# An antibody Fv on a helix-and-strand face of a UPF0102 protein

## The target and its site

The target is the UPF0102 protein IPK71_26990 from a Myxococcales bacterium, and the sequence shown may be only one domain of it. The binder is an antibody Fv, a heavy-chain variable domain (VH) paired with a light-chain one (VL). Every structure and every verdict below is computed, and none has been tested at the bench.

Target sequence: MRRRPALGRVAEEAACDYLVARGFSILARNLRLGPLELDIVARDGTGTLAIVEVRSRKKGALVGALASVGPTKRARLLSAARRLLVEAPFSLEGITRVRIDVVVVHVDGASTAVEHFRGAITDDPEP

Starting binder, VH then VL: VH: EVQLVESGGGLVQPGGSLRLSCAASEITFSRSGMRWVRQAPGKGLEWVSDIYLVSFKFYADSVKGRFSISRDNSKNTMYLQMSDLRAEDTAVYYCARIQYPDHTEMEVWGQGTTVTVSS VL: DIQMTQSPASLSASVGDRVTISCQASQDIGLLLNWYQHKPGRAPKLLIFDASTLQTGVPSRFSGSGSGTHFTLTISSLQPEDIATYYCLQEFGLPLTFGGGTKVEIK

The predicted pose of the binder on its target:
């Protein structure tokens, strides 16, 4: 059983609004793929499928958002990306690229500010 | 029901090439992933390559640059183009459809095709 | 690369025996582990995926458990048709890696 704190729900809603404003269509939220779960799956008009990990921060948090996505979480997101290509409950027609992004939502009372780190999670290293 | 049949195996000299085929009786266009796995004589199973959709391809380090996976969904067929073959590539090669089902669908494997690389 | 270590390498048991095979990963792979049955001259067959989920059509005498780095396959009552080599496969990271296999025989 999982209970989502109000902060996480606010952050996810802000992330979705941000993505839609940038021309993405939201395909799924809180998508379960067996033991794996994805926060947001979205696509743009260029054939990119974006898997978006949402992180929330209160004002004054000192740890950088990207650094807080550790090696285990990165590997889990890469696993989930591969599984999504097989199990997606929506059409993947026209998709030519998969990208894993991090969206950090800074919450200060009722206001939010969004940082979007495009392609933040990759299958490193390159030769 | 999906059935997979591999073909294209045979005897080839080191440095040679072969193309393996994996024909499916039916592939759901929307999301089947496909996989090659091999077993060398006296050895265990070894992952070779995956393909998701048409363009997302992954390879074991031992075959990168020499093998190329592809698929033609209009023919329900996946291919493994093998080049610069070496003795260590001698194996039975199996194809499989990758599936992560909710208990209603099966992962399906072919019966294998044998590749022998020998001078 | 994620190394998968199976034990034992082989075992013999009587029909009706409970058989347990283990698989150890060199790092935390969560639940992303499959079990396969492979009989000589036959296609490999998926038994268990996501550590404990039984594939459609697999007899209920097969079960899987574990998470993280340690996993087991159990056959609650060994049958003659269960003579095979059993493999674990991790799907957490590339390259995908199999364990070395466990050969099961009837005495």
């Amino acid at each position: 059983m999982r209970r989502r704190p109000a902060l996480g729900r606010v952050a996810e809603e802000a992330a979705c609004d941000y993505l839609v404003a940038r021309g993405f269509s939201i395909l799924a939220r809180n998508l379960r793929l067996g033991p794996l779960e994805l926060d947001i799956v979205a696509r743009d008009g260029t054939g990119t499928l974006a898997i978006v990990e949402v992180r929330s921060r209160k004002k004054g948090a000192l740890v950088g958002a990207l650094a807080s996505v550790g090696p285990t979480k990165r590997a889990r997101l890469l696993s989930a990306a591969r599984r999504l290509l097989v199990e997606a409950p929506f059409s993947l027609e026209g998709i030519t690229r998969v990208r894993i992004d991090v969206v950090v939502v800074h919450v200060d009372g009722a206001s939010t500010a969004v940082e979007h780190f495009r392609g933040a999670i990759t299958d490193d290293p390159e030769p | 029901e999906v059935q997979l049949v591999e073909s294209g195996g045979g005897l080839v000299q080191p440095g040679g090439s072969l193309r393996l085929s994996c024909a499916a009786s039916e592939i759901t266009f929307s999301r089947s992933g496909m996989r090659w796995v091999r077993q060398a004589p006296g050895k265990g199973l070894e992952w070779v390559s995956d393909i998701y959709l048409v363009s997302f391809k992954f390879y074991a380090d031992s075959v990168k640059g020499r093998f190329s996976i592809s698929r033609d969904n209009s023919k329900n067929t996946m291919y493994l183009q093998m080049s610069d073959l070496r003795a260590e590539d001698t194996a039975v090669y199996y194809c499989a459809r990758i599936q992560y089902p909710d208990h209603t669908e099966m992962e399906v494997w072919g019966q294998g095709t044998t590749v022998t690389v020998s001078s | 690369d994620i190394q998968m270590t199976q034990s034992p390498a082989s075992l013999s048991a009587s029909v009706g025996d409970r058989v347990t095979i283990s698989c150890q990963a060199s790092q935390d792979i969560g639940l992303l582990l499959n079990w396969y049955q492979h009989k000589p001259g036959r296609a490999p067959k998926l038994l268990i995926f996501d550590a404990s989920t039984l594939q459609t059509g697999v007899p209920s005498r097969f079960s899987g458990s574990g998470s993280g780095t340690h996993f087991t396959l159990t056959i609650s009552s060994l049958q003659p048709e269960d003579i095979a080599t059993y493999y674990c496969l991790q799907e957490f990271g590339l390259p995908l890696t199999f364990g070395g296999g466990t050969k099961v025989e009837i005495k």

Residues are numbered sequentially along each chain, so antibody positions may differ from standard schemes.

The site mixes greasy and charged surface. Target helices supply Ala75, Arg82, Arg83, Leu85, Val86 and Glu87; strands add Leu36, Arg97 and Val98; loops add Pro35, Leu92 and Thr96. In the starting model, VH covers the Leu85 side. Tyr52 and Phe56 in CDR-H2 both pack on Leu85, while Tyr100 in CDR-H3 lies against Arg83, Val86 and Glu87. VL takes the Pro35 side through Leu31 and Leu32. Its Asp50 forms a salt bridge with Arg83, and the backbones of Glu91 and Phe92 hydrogen-bond to Arg82.

## The Leu85 patch and the Pro35 edge

The first design carries two VH substitutions, R31N in CDR-H1 and F56I in CDR-H2. Arg31 only grazes target Leu85, Val86 and Ala88, whereas Phe56 packs on Leu85, Thr96, Arg97 and Val98. Together, R31N and F56I appear inconsequential for predicted binding, so the baseline stays as it was. Asn31 still makes only light contact, and Ile56 keeps Leu85 alone. VH Leu53 now reaches Ile95 and VH Pro101 reaches Glu87, which may offset the packing lost with the aromatic ring.

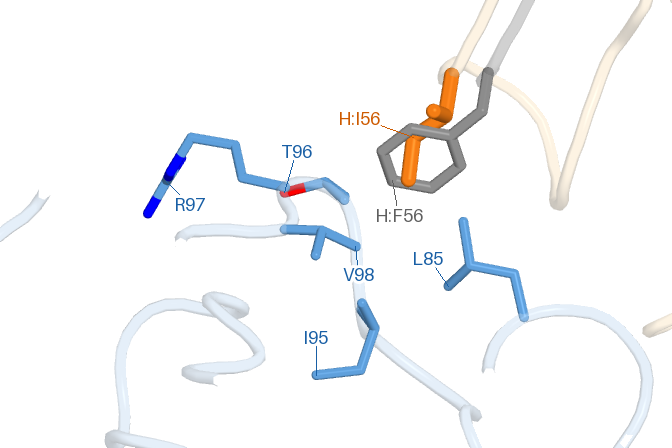
Close-up of VH F56I, with the old side chain in gray, the new one in orange and target residues Leu85, Ile95, Thr96, Arg97 and Val98 in blue. These views use one predicted model apiece and draw its polar contacts as dashes; a bond that most other predictions lack is treated as absent in the text.

The next design changes VL, with L32R in CDR-L1 and E91D in CDR-L3. Leu32 packs on target Pro35 and Leu36; Glu91 uses its backbone to hydrogen-bond to Arg82. Predicted binding to the target after L32R and E91D: reduced, tentatively, and the baseline is kept. Asp91 retains the backbone bond, but Arg32 merely brushes Val86 and the whole pose shifts. VH Tyr100 loses Arg83 and Glu87, and VH Arg35 comes near the like-charged Arg82. A charged side chain probably suits the Pro35 and Leu36 surface less well than leucine, though the pair doesn't isolate that effect.

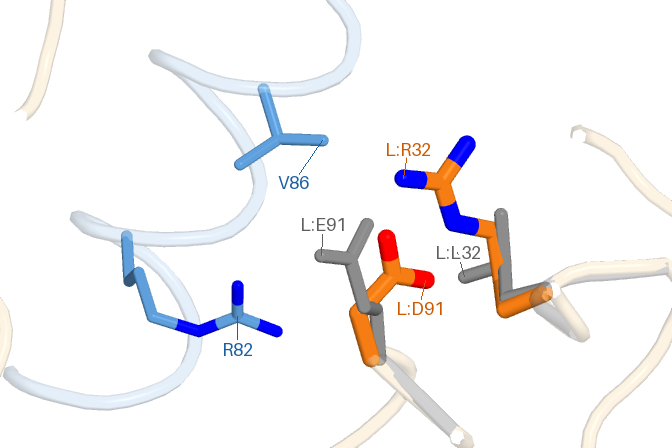
Close-up of VL L32R and E91D, with the old binder laid onto the new pose and target residues Arg82 and Val86 drawn.

Back on VH, K57I in CDR-H2 is paired with Q99L in CDR-H3. Lys57 has no steady contact with the target, and Gln99 only skims Val86. K57I with Q99L, compared with the baseline, is predicted to enhance affinity for the target. This design becomes the new baseline. Ile57 now lightly touches Asp123, and Leu99 skims Val86 much as glutamine did. Phe56 gains Ala81 and gives up Arg97. These are small changes, and the contacts don't really explain the gain.

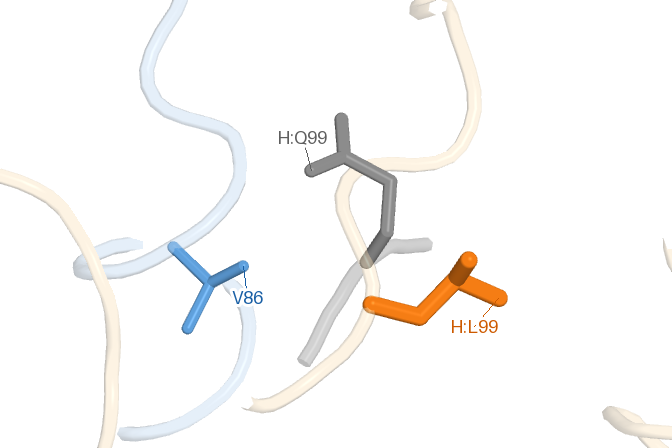
Close-up of VH Q99L, with target residue Val86 drawn.

## Around Arg82 and Arg76

From the new baseline, one design combines VH F58D in CDR-H2 with VL L94F in CDR-L3. Phe58 packs on target Arg82 and Asp123, and Leu94 also packs on Arg82. It seems that the F58D and L94F variant would bind the target far less strongly than the baseline, which remains in place. Phe94 still covers Arg82, and Asp58 forms a salt bridge with it. But Asp58 also sits close to Asp123, and repulsion between the two acids is a likely cost. The side-chain hydrogen bond from VH Ser55 to the Thr96 backbone disappears, as does the VL Glu91 backbone bond to Arg82.

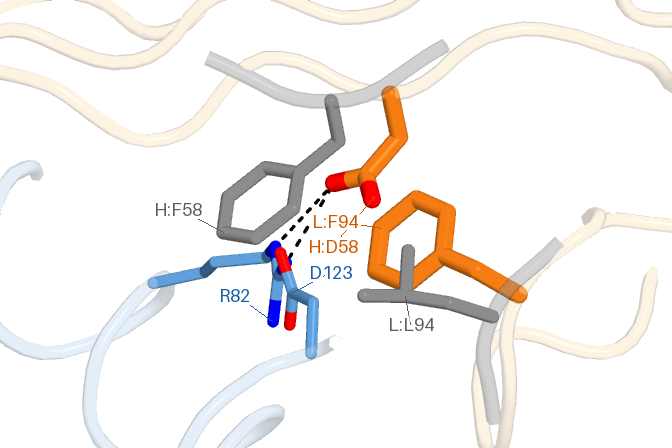
Close-up of VH F58D and VL L94F, with target residues Arg82 and Asp123 drawn.

Two neighbors in CDR-L3 change next, VL E91S and F92D. The Glu91 backbone bonds to target Arg82, while Phe92 packs on Thr72, Ala75 and Arg76. With E91S and F92D introduced, the predicted affinity of the binder for the target falls, and the baseline stands. Ser91 keeps the backbone bond and adds one to Ser79. Asp92 forms a salt bridge with Arg76, as does VL Asp28. Even so, charge pairing may not repay the loss of the aromatic side chain's packing on Thr72 and Ala75.

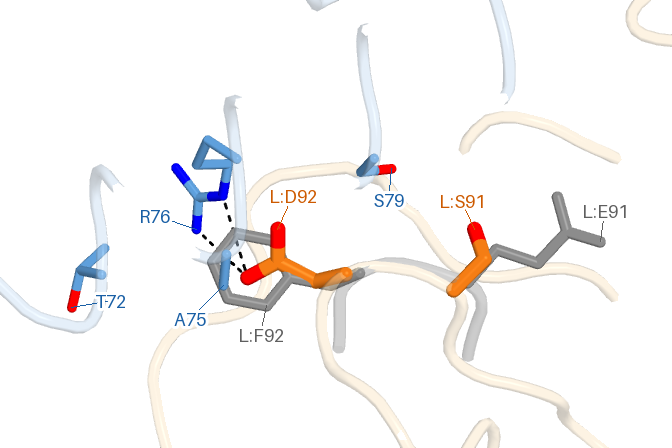
Close-up of VL F92D and E91S, with target residues Thr72, Ala75, Arg76 and Ser79 drawn.

Another design pairs VH Y52T in CDR-H2 with VL L32M in CDR-L1. Tyr52 packs on target Arg82, Leu85 and Val86, and Leu32 on Pro35 and Leu36. Within the binder, the Y52T and L32M changes are predicted to decrease its affinity for the target by a large margin, and they are not carried forward. Thr52 loses Arg82, Met32 loses Pro35, and the pose shifts. The side-chain hydrogen bonds from VH Arg31 to the Ala88 backbone and from VH Ser55 to the Thr96 backbone go too. Threonine is much smaller than tyrosine and has no ring, a plausible reason for the lost cover, but the two substitutions can't be separated.

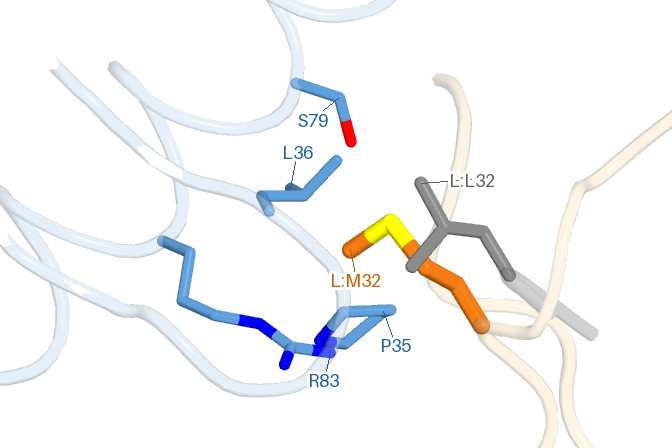
Close-up of VL L32M, with target residues Pro35, Leu36, Ser79 and Arg83 drawn.

## CDR-H2 tip, CDR-H1 and the Arg83 salt bridge

VH L53V in CDR-H2 now comes with VL D50S in CDR-L2. Leu53 packs on target Leu85; Asp50 packs on Pro35 and forms a salt bridge with Arg83. L53V and D50S together appear strongly detrimental to predicted binding, and the baseline holds. Neither Val53 nor Ser50 keeps a steady contact with the target. Serine has no charge to pair with Arg83, and valine is shorter than leucine, so either change could contribute.

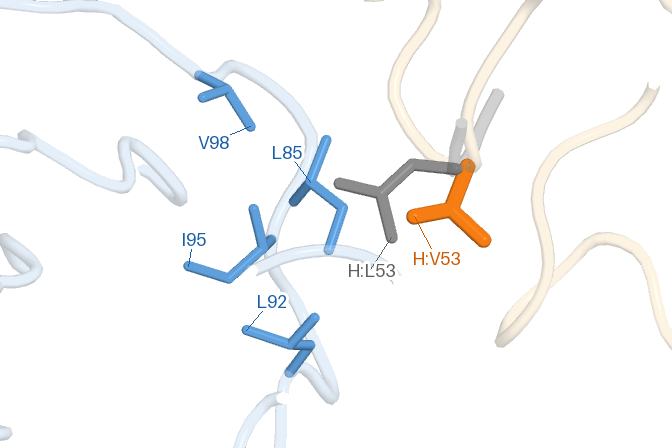
Close-up of VH L53V, with target residues Leu85, Leu92, Ile95 and Val98 drawn.

The following design makes two VH substitutions, R31T in CDR-H1 and I57P in CDR-H2. The Arg31 side chain hydrogen-bonds to the target's Ala88 backbone, and Ile57 lightly touches Asp123. Predicted binding to the target after R31T and I57P: much reduced, tentatively, with the baseline unchanged. Thr31 makes no steady contact, Pro57 still grazes Asp123, and the pose shifts. VL Leu31 and Leu32 lose their packing on Pro35 and Leu36. Since R31N made little difference in the starting design, losing Arg31 is not a convincing explanation by itself, and the contacts leave the cause open.

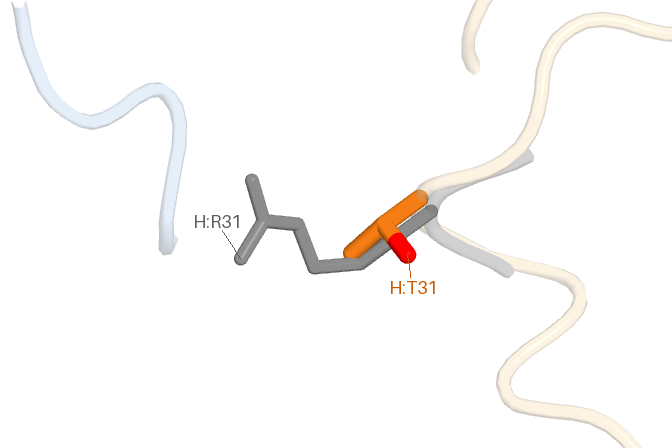
Close-up of VH R31T, with the old binder laid onto the new pose and no target residue close enough to be drawn.

Larger aromatics come next in CDR-H2, VH L53F and F58W. Leu53 packs on target Leu85, and Phe58 on Arg82 and Asp123. L53F with F58W, compared with the baseline, is predicted to reduce affinity for the target greatly, so neither is kept. Trp58 holds both of its partners and adds a hydrogen bond to Asp123. Phe53, however, leaves Leu85 for Leu92 and Ile95, and Ser55 loses the Thr96 backbone. The bulk of phenylalanine may be too much for the place leucine occupies, although F58W could share the blame.

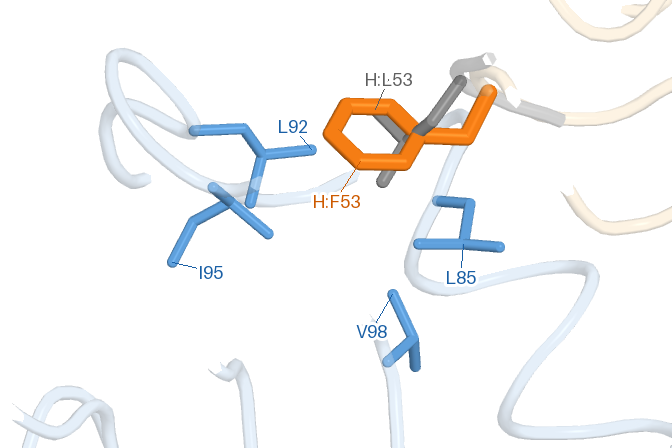
Close-up of VH L53F, with target residues Leu85, Leu92, Ile95 and Val98 drawn.

## Light-chain leucines and the CDR-H2 aromatics

On VL, L32I in CDR-L1 joins L94D in CDR-L3. Leu32 packs on target Pro35 and Leu36, and Leu94 on Arg82. It seems that the L32I and L94D variant would bind the target less strongly than the baseline, which is retained. Ile32 keeps both partners, but Asp94 hardly meets Arg82 despite its opposite charge, and VL Phe92 loses Thr72. The smaller, polar aspartate probably covers the arginine less well than leucine does.

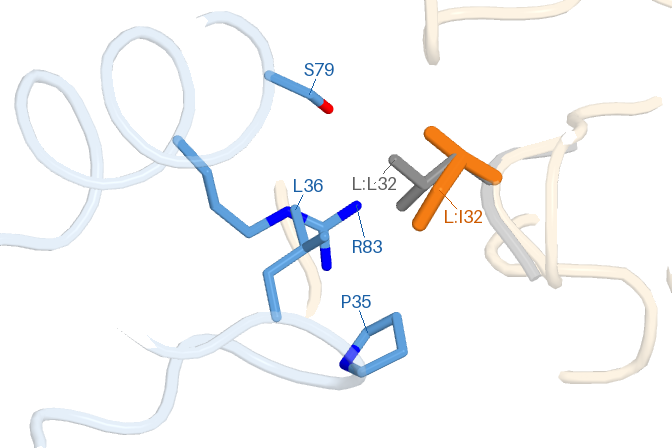
Close-up of VL L32I, with target residues Pro35, Leu36, Ser79 and Arg83 drawn.

Two CDR-H2 positions then change together, VH Y52E and S55N. Tyr52 packs on target Arg82, Leu85 and Val86; the Ser55 side chain hydrogen-bonds to the Thr96 backbone. With Y52E and S55N introduced, the predicted affinity of the binder for the target falls steeply, and the baseline is unchanged. The model no longer places the binder with any certainty, so new contacts can't be read. A charged glutamate is a poor match for Leu85 and Val86, which may be part of the reason.

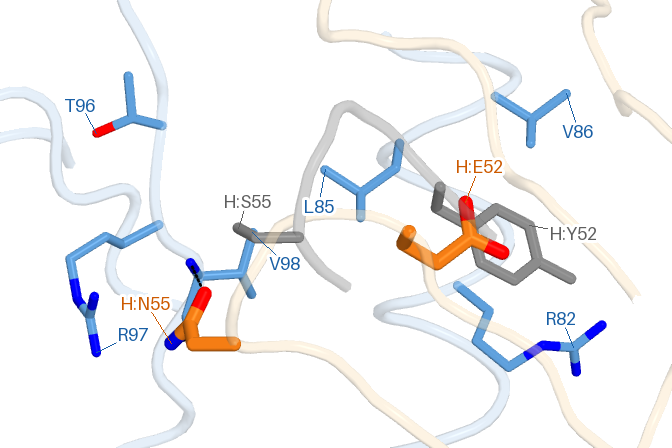
Close-up of VH Y52E and S55N, with target residues Arg82, Leu85, Val86, Thr96, Arg97 and Val98 drawn.

VH F56L in CDR-H2 is tried alongside VL D50E in CDR-L2. Phe56 packs on target Ala81, Arg82, Leu85 and Val98; Asp50 packs on Pro35 and pairs with Arg83. Within the binder, the F56L and D50E changes are predicted to decrease its affinity for the target sharply, and the baseline stays. Leu56 retains only Leu85, while Glu50 keeps the salt bridge but not Pro35. F56I also narrowed to Leu85 in the starting design at no clear cost, so the contacts don't settle which change matters.

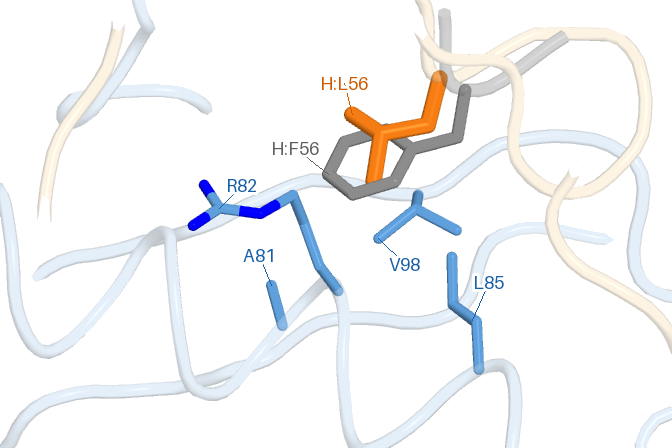
Close-up of VH F56L, with target residues Ala81, Arg82, Leu85 and Val98 drawn.

## CDR-H3 beside Val86 and Glu87

Attention moves to VH Y100H in CDR-H3, with VL D50N in CDR-L2. Tyr100 packs on target Val86, and Asp50 holds Pro35 and its Arg83 salt bridge. Y100H and D50N appear detrimental to predicted binding, and the baseline is kept. His100 actually touches more, packing on Arg83, Val86 and Glu87. Asn50 has only a hydrogen bond to Arg83, and the loss of its charge is a likely weakness.

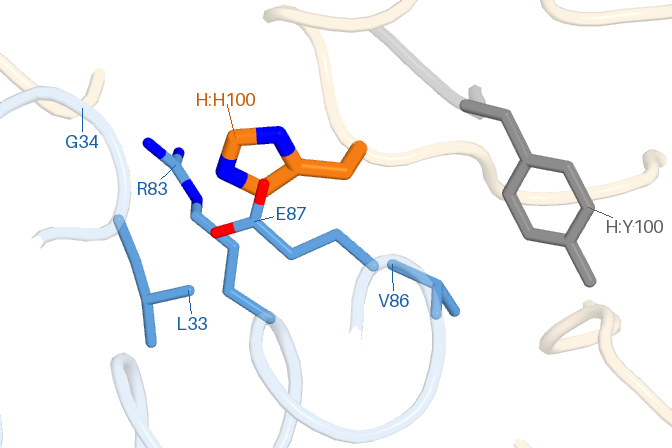
Close-up of VH Y100H, with target residues Leu33, Gly34, Arg83, Val86 and Glu87 drawn.

VH Y100F is then combined with VL L32Y in CDR-L1. Tyr100 packs on target Val86, and Leu32 on Pro35 and Leu36. Predicted binding to the target after Y100F and L32Y: reduced, tentatively, leaving the baseline in place. Phe100 only brushes Leu85 and Val86. Tyr32 gains hydrogen bonds to Glu87 and to the backbones of Leu33 and Gly34, but the pose shifts, and VH Arg31 and Ser55 lose their bonds to the target backbone. Tyrosine is larger and more polar than leucine, so it may not fit the original arrangement.

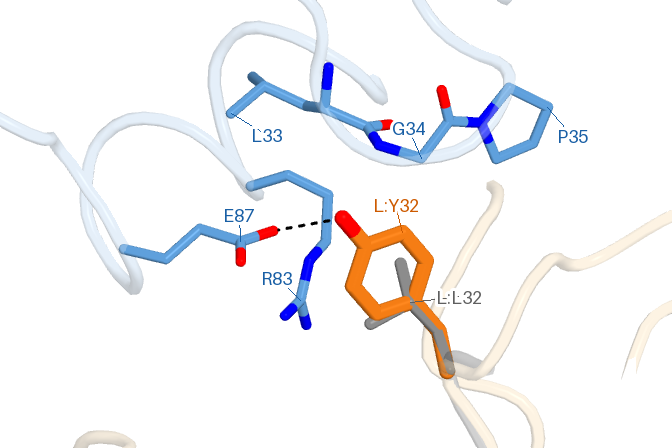
Close-up of VL L32Y, with the old binder laid onto the new pose and target residues Leu33, Gly34, Pro35, Arg83 and Glu87 drawn.

Charge is altered at two VH positions by R31D in CDR-H1 and P101R in CDR-H3. The Arg31 side chain bonds to the target's Ala88 backbone, and Pro101 grazes Glu87. R31D with P101R, compared with the baseline, is predicted to preserve affinity for the target, and the baseline is not replaced. Asp31 only skims Leu85 and Val86. Arg101 packs on Leu33 and forms a salt bridge with Glu87, yet lies near the like-charged Arg83, so attraction and repulsion may roughly cancel.

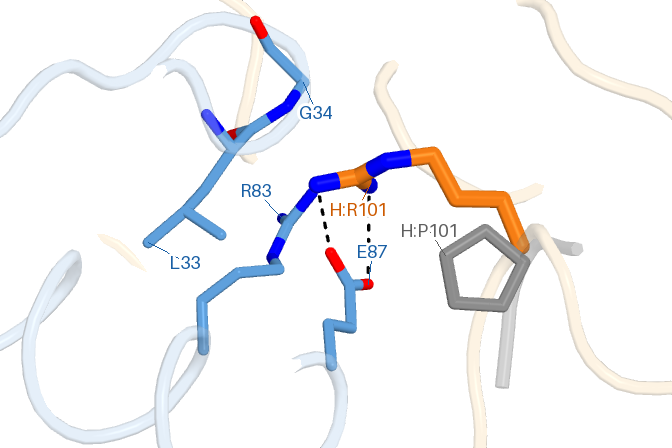
Close-up of VH P101R, with target residues Leu33, Gly34, Arg83 and Glu87 drawn.

Next come VH V54T in CDR-H2 and E105P in CDR-H3, two positions with no steady contact to the target. It seems that the V54T and E105P variant would bind the target more strongly than the baseline, and it becomes the new baseline. Thr54 lightly touches Thr96, and Pro105 still touches nothing. The gains lie elsewhere: VH Tyr100 forms a backbone-to-backbone hydrogen bond with Val86, VH His103 hydrogen-bonds to Glu87, and VL Phe49 packs on Arg83. These added contacts fit the prediction, but how the substitutions bring them about is unclear.

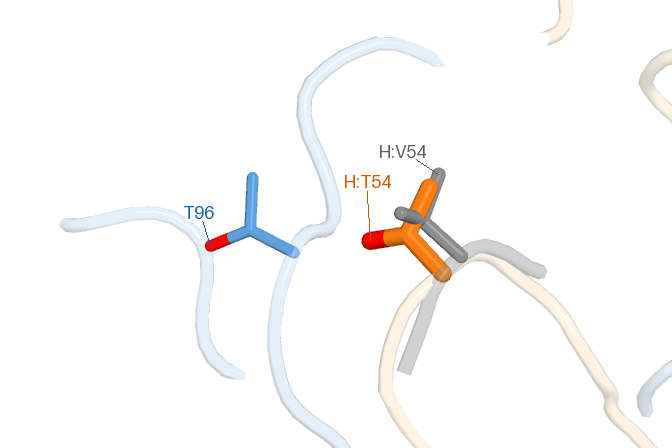
Close-up of VH V54T, with target residue Thr96 drawn.

From that baseline, VH S32I in CDR-H1 is joined by H103L in CDR-H3. Ser32 grazes target Val86; His103 packs on Gly34 and Glu87 and hydrogen-bonds to Glu87. With S32I and H103L introduced, the predicted affinity of the binder for the target falls, and the baseline is retained. Neither new residue has a steady contact. Tyr100 loses its backbone bond to Val86, and VL Phe49 loses Arg83. Leucine's side chain cannot hydrogen-bond to Glu87, which probably accounts for some of the drop.

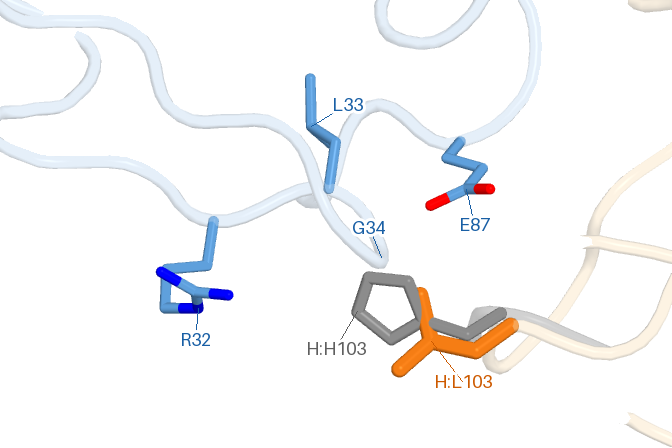
Close-up of VH H103L, with target residues Arg32, Leu33, Gly34 and Glu87 drawn.

## The best design

The overall best is the design with K57I, Q99L, V54T and E105P, all in VH. It is predicted to bind far better than the starting binder, and its modelled interface is confident.

Best binder, VH then VL: VH: EVQLVESGGGLVQPGGSLRLSCAASEITFSRSGMRWVRQAPGKGLEWVSDIYLTSFIFYADSVKGRFSISRDNSKNTMYLQMSDLRAEDTAVYYCARILYPDHTPMEVWGQGTTVTVSS VL: DIQMTQSPASLSASVGDRVTISCQASQDIGLLLNWYQHKPGRAPKLLIFDASTLQTGVPSRFSGSGSGTHFTLTISSLQPEDIATYYCLQEFGLPLTFGGGTKVEIK

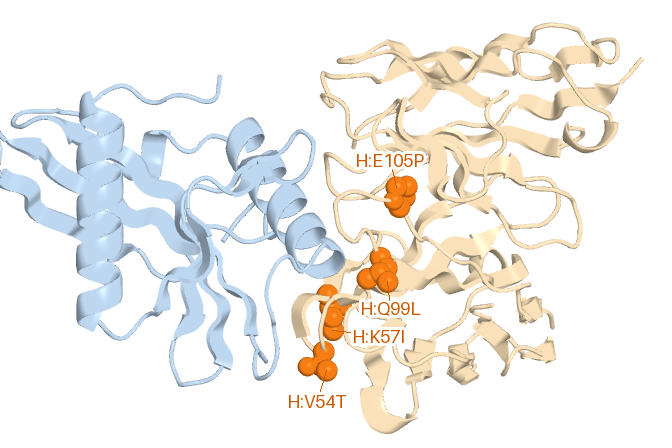
The whole final complex, with the target in pale blue, the binder in pale orange and the side chains that differ from the start as orange spheres.

## What this site asks of a binder

The predictions favor a greasy, partly aromatic CDR-H2 over target Leu85, Val86 and Arg82. Tyr52 looks best left as a large aromatic, since threonine and glutamate both fared far worse. Leu53 seems to need its own size, as valine and phenylalanine each lost Leu85. Phe58 suits Arg82 and Asp123, and an acid there is best avoided. Phe56 is less certain, because isoleucine was tolerated and leucine was not. All these substitutions had partners, so each lesson is a lean rather than a proof.

On VL, the predictions favor an acid at position 50 to pair with Arg83, with aspartate ahead of serine, asparagine and glutamate. They favor leucine at position 32 near Pro35 and Leu36, and leucine at 94 against Arg82. Phe92 appears more useful than an aspartate, even one that pairs with Arg76. Here too, the changes were never tested alone.

In CDR-H3, a tyrosine at 100 beside Val86 and a hydrogen-bonding histidine at 103 facing Glu87 are favored. VH positions 31 and 101 look more permissive, though R31T fell far behind alongside I57P. Finally, both predicted gains came from substitutions with little or no direct contact, so the edge of the interface deserves exploring while its core is left alone.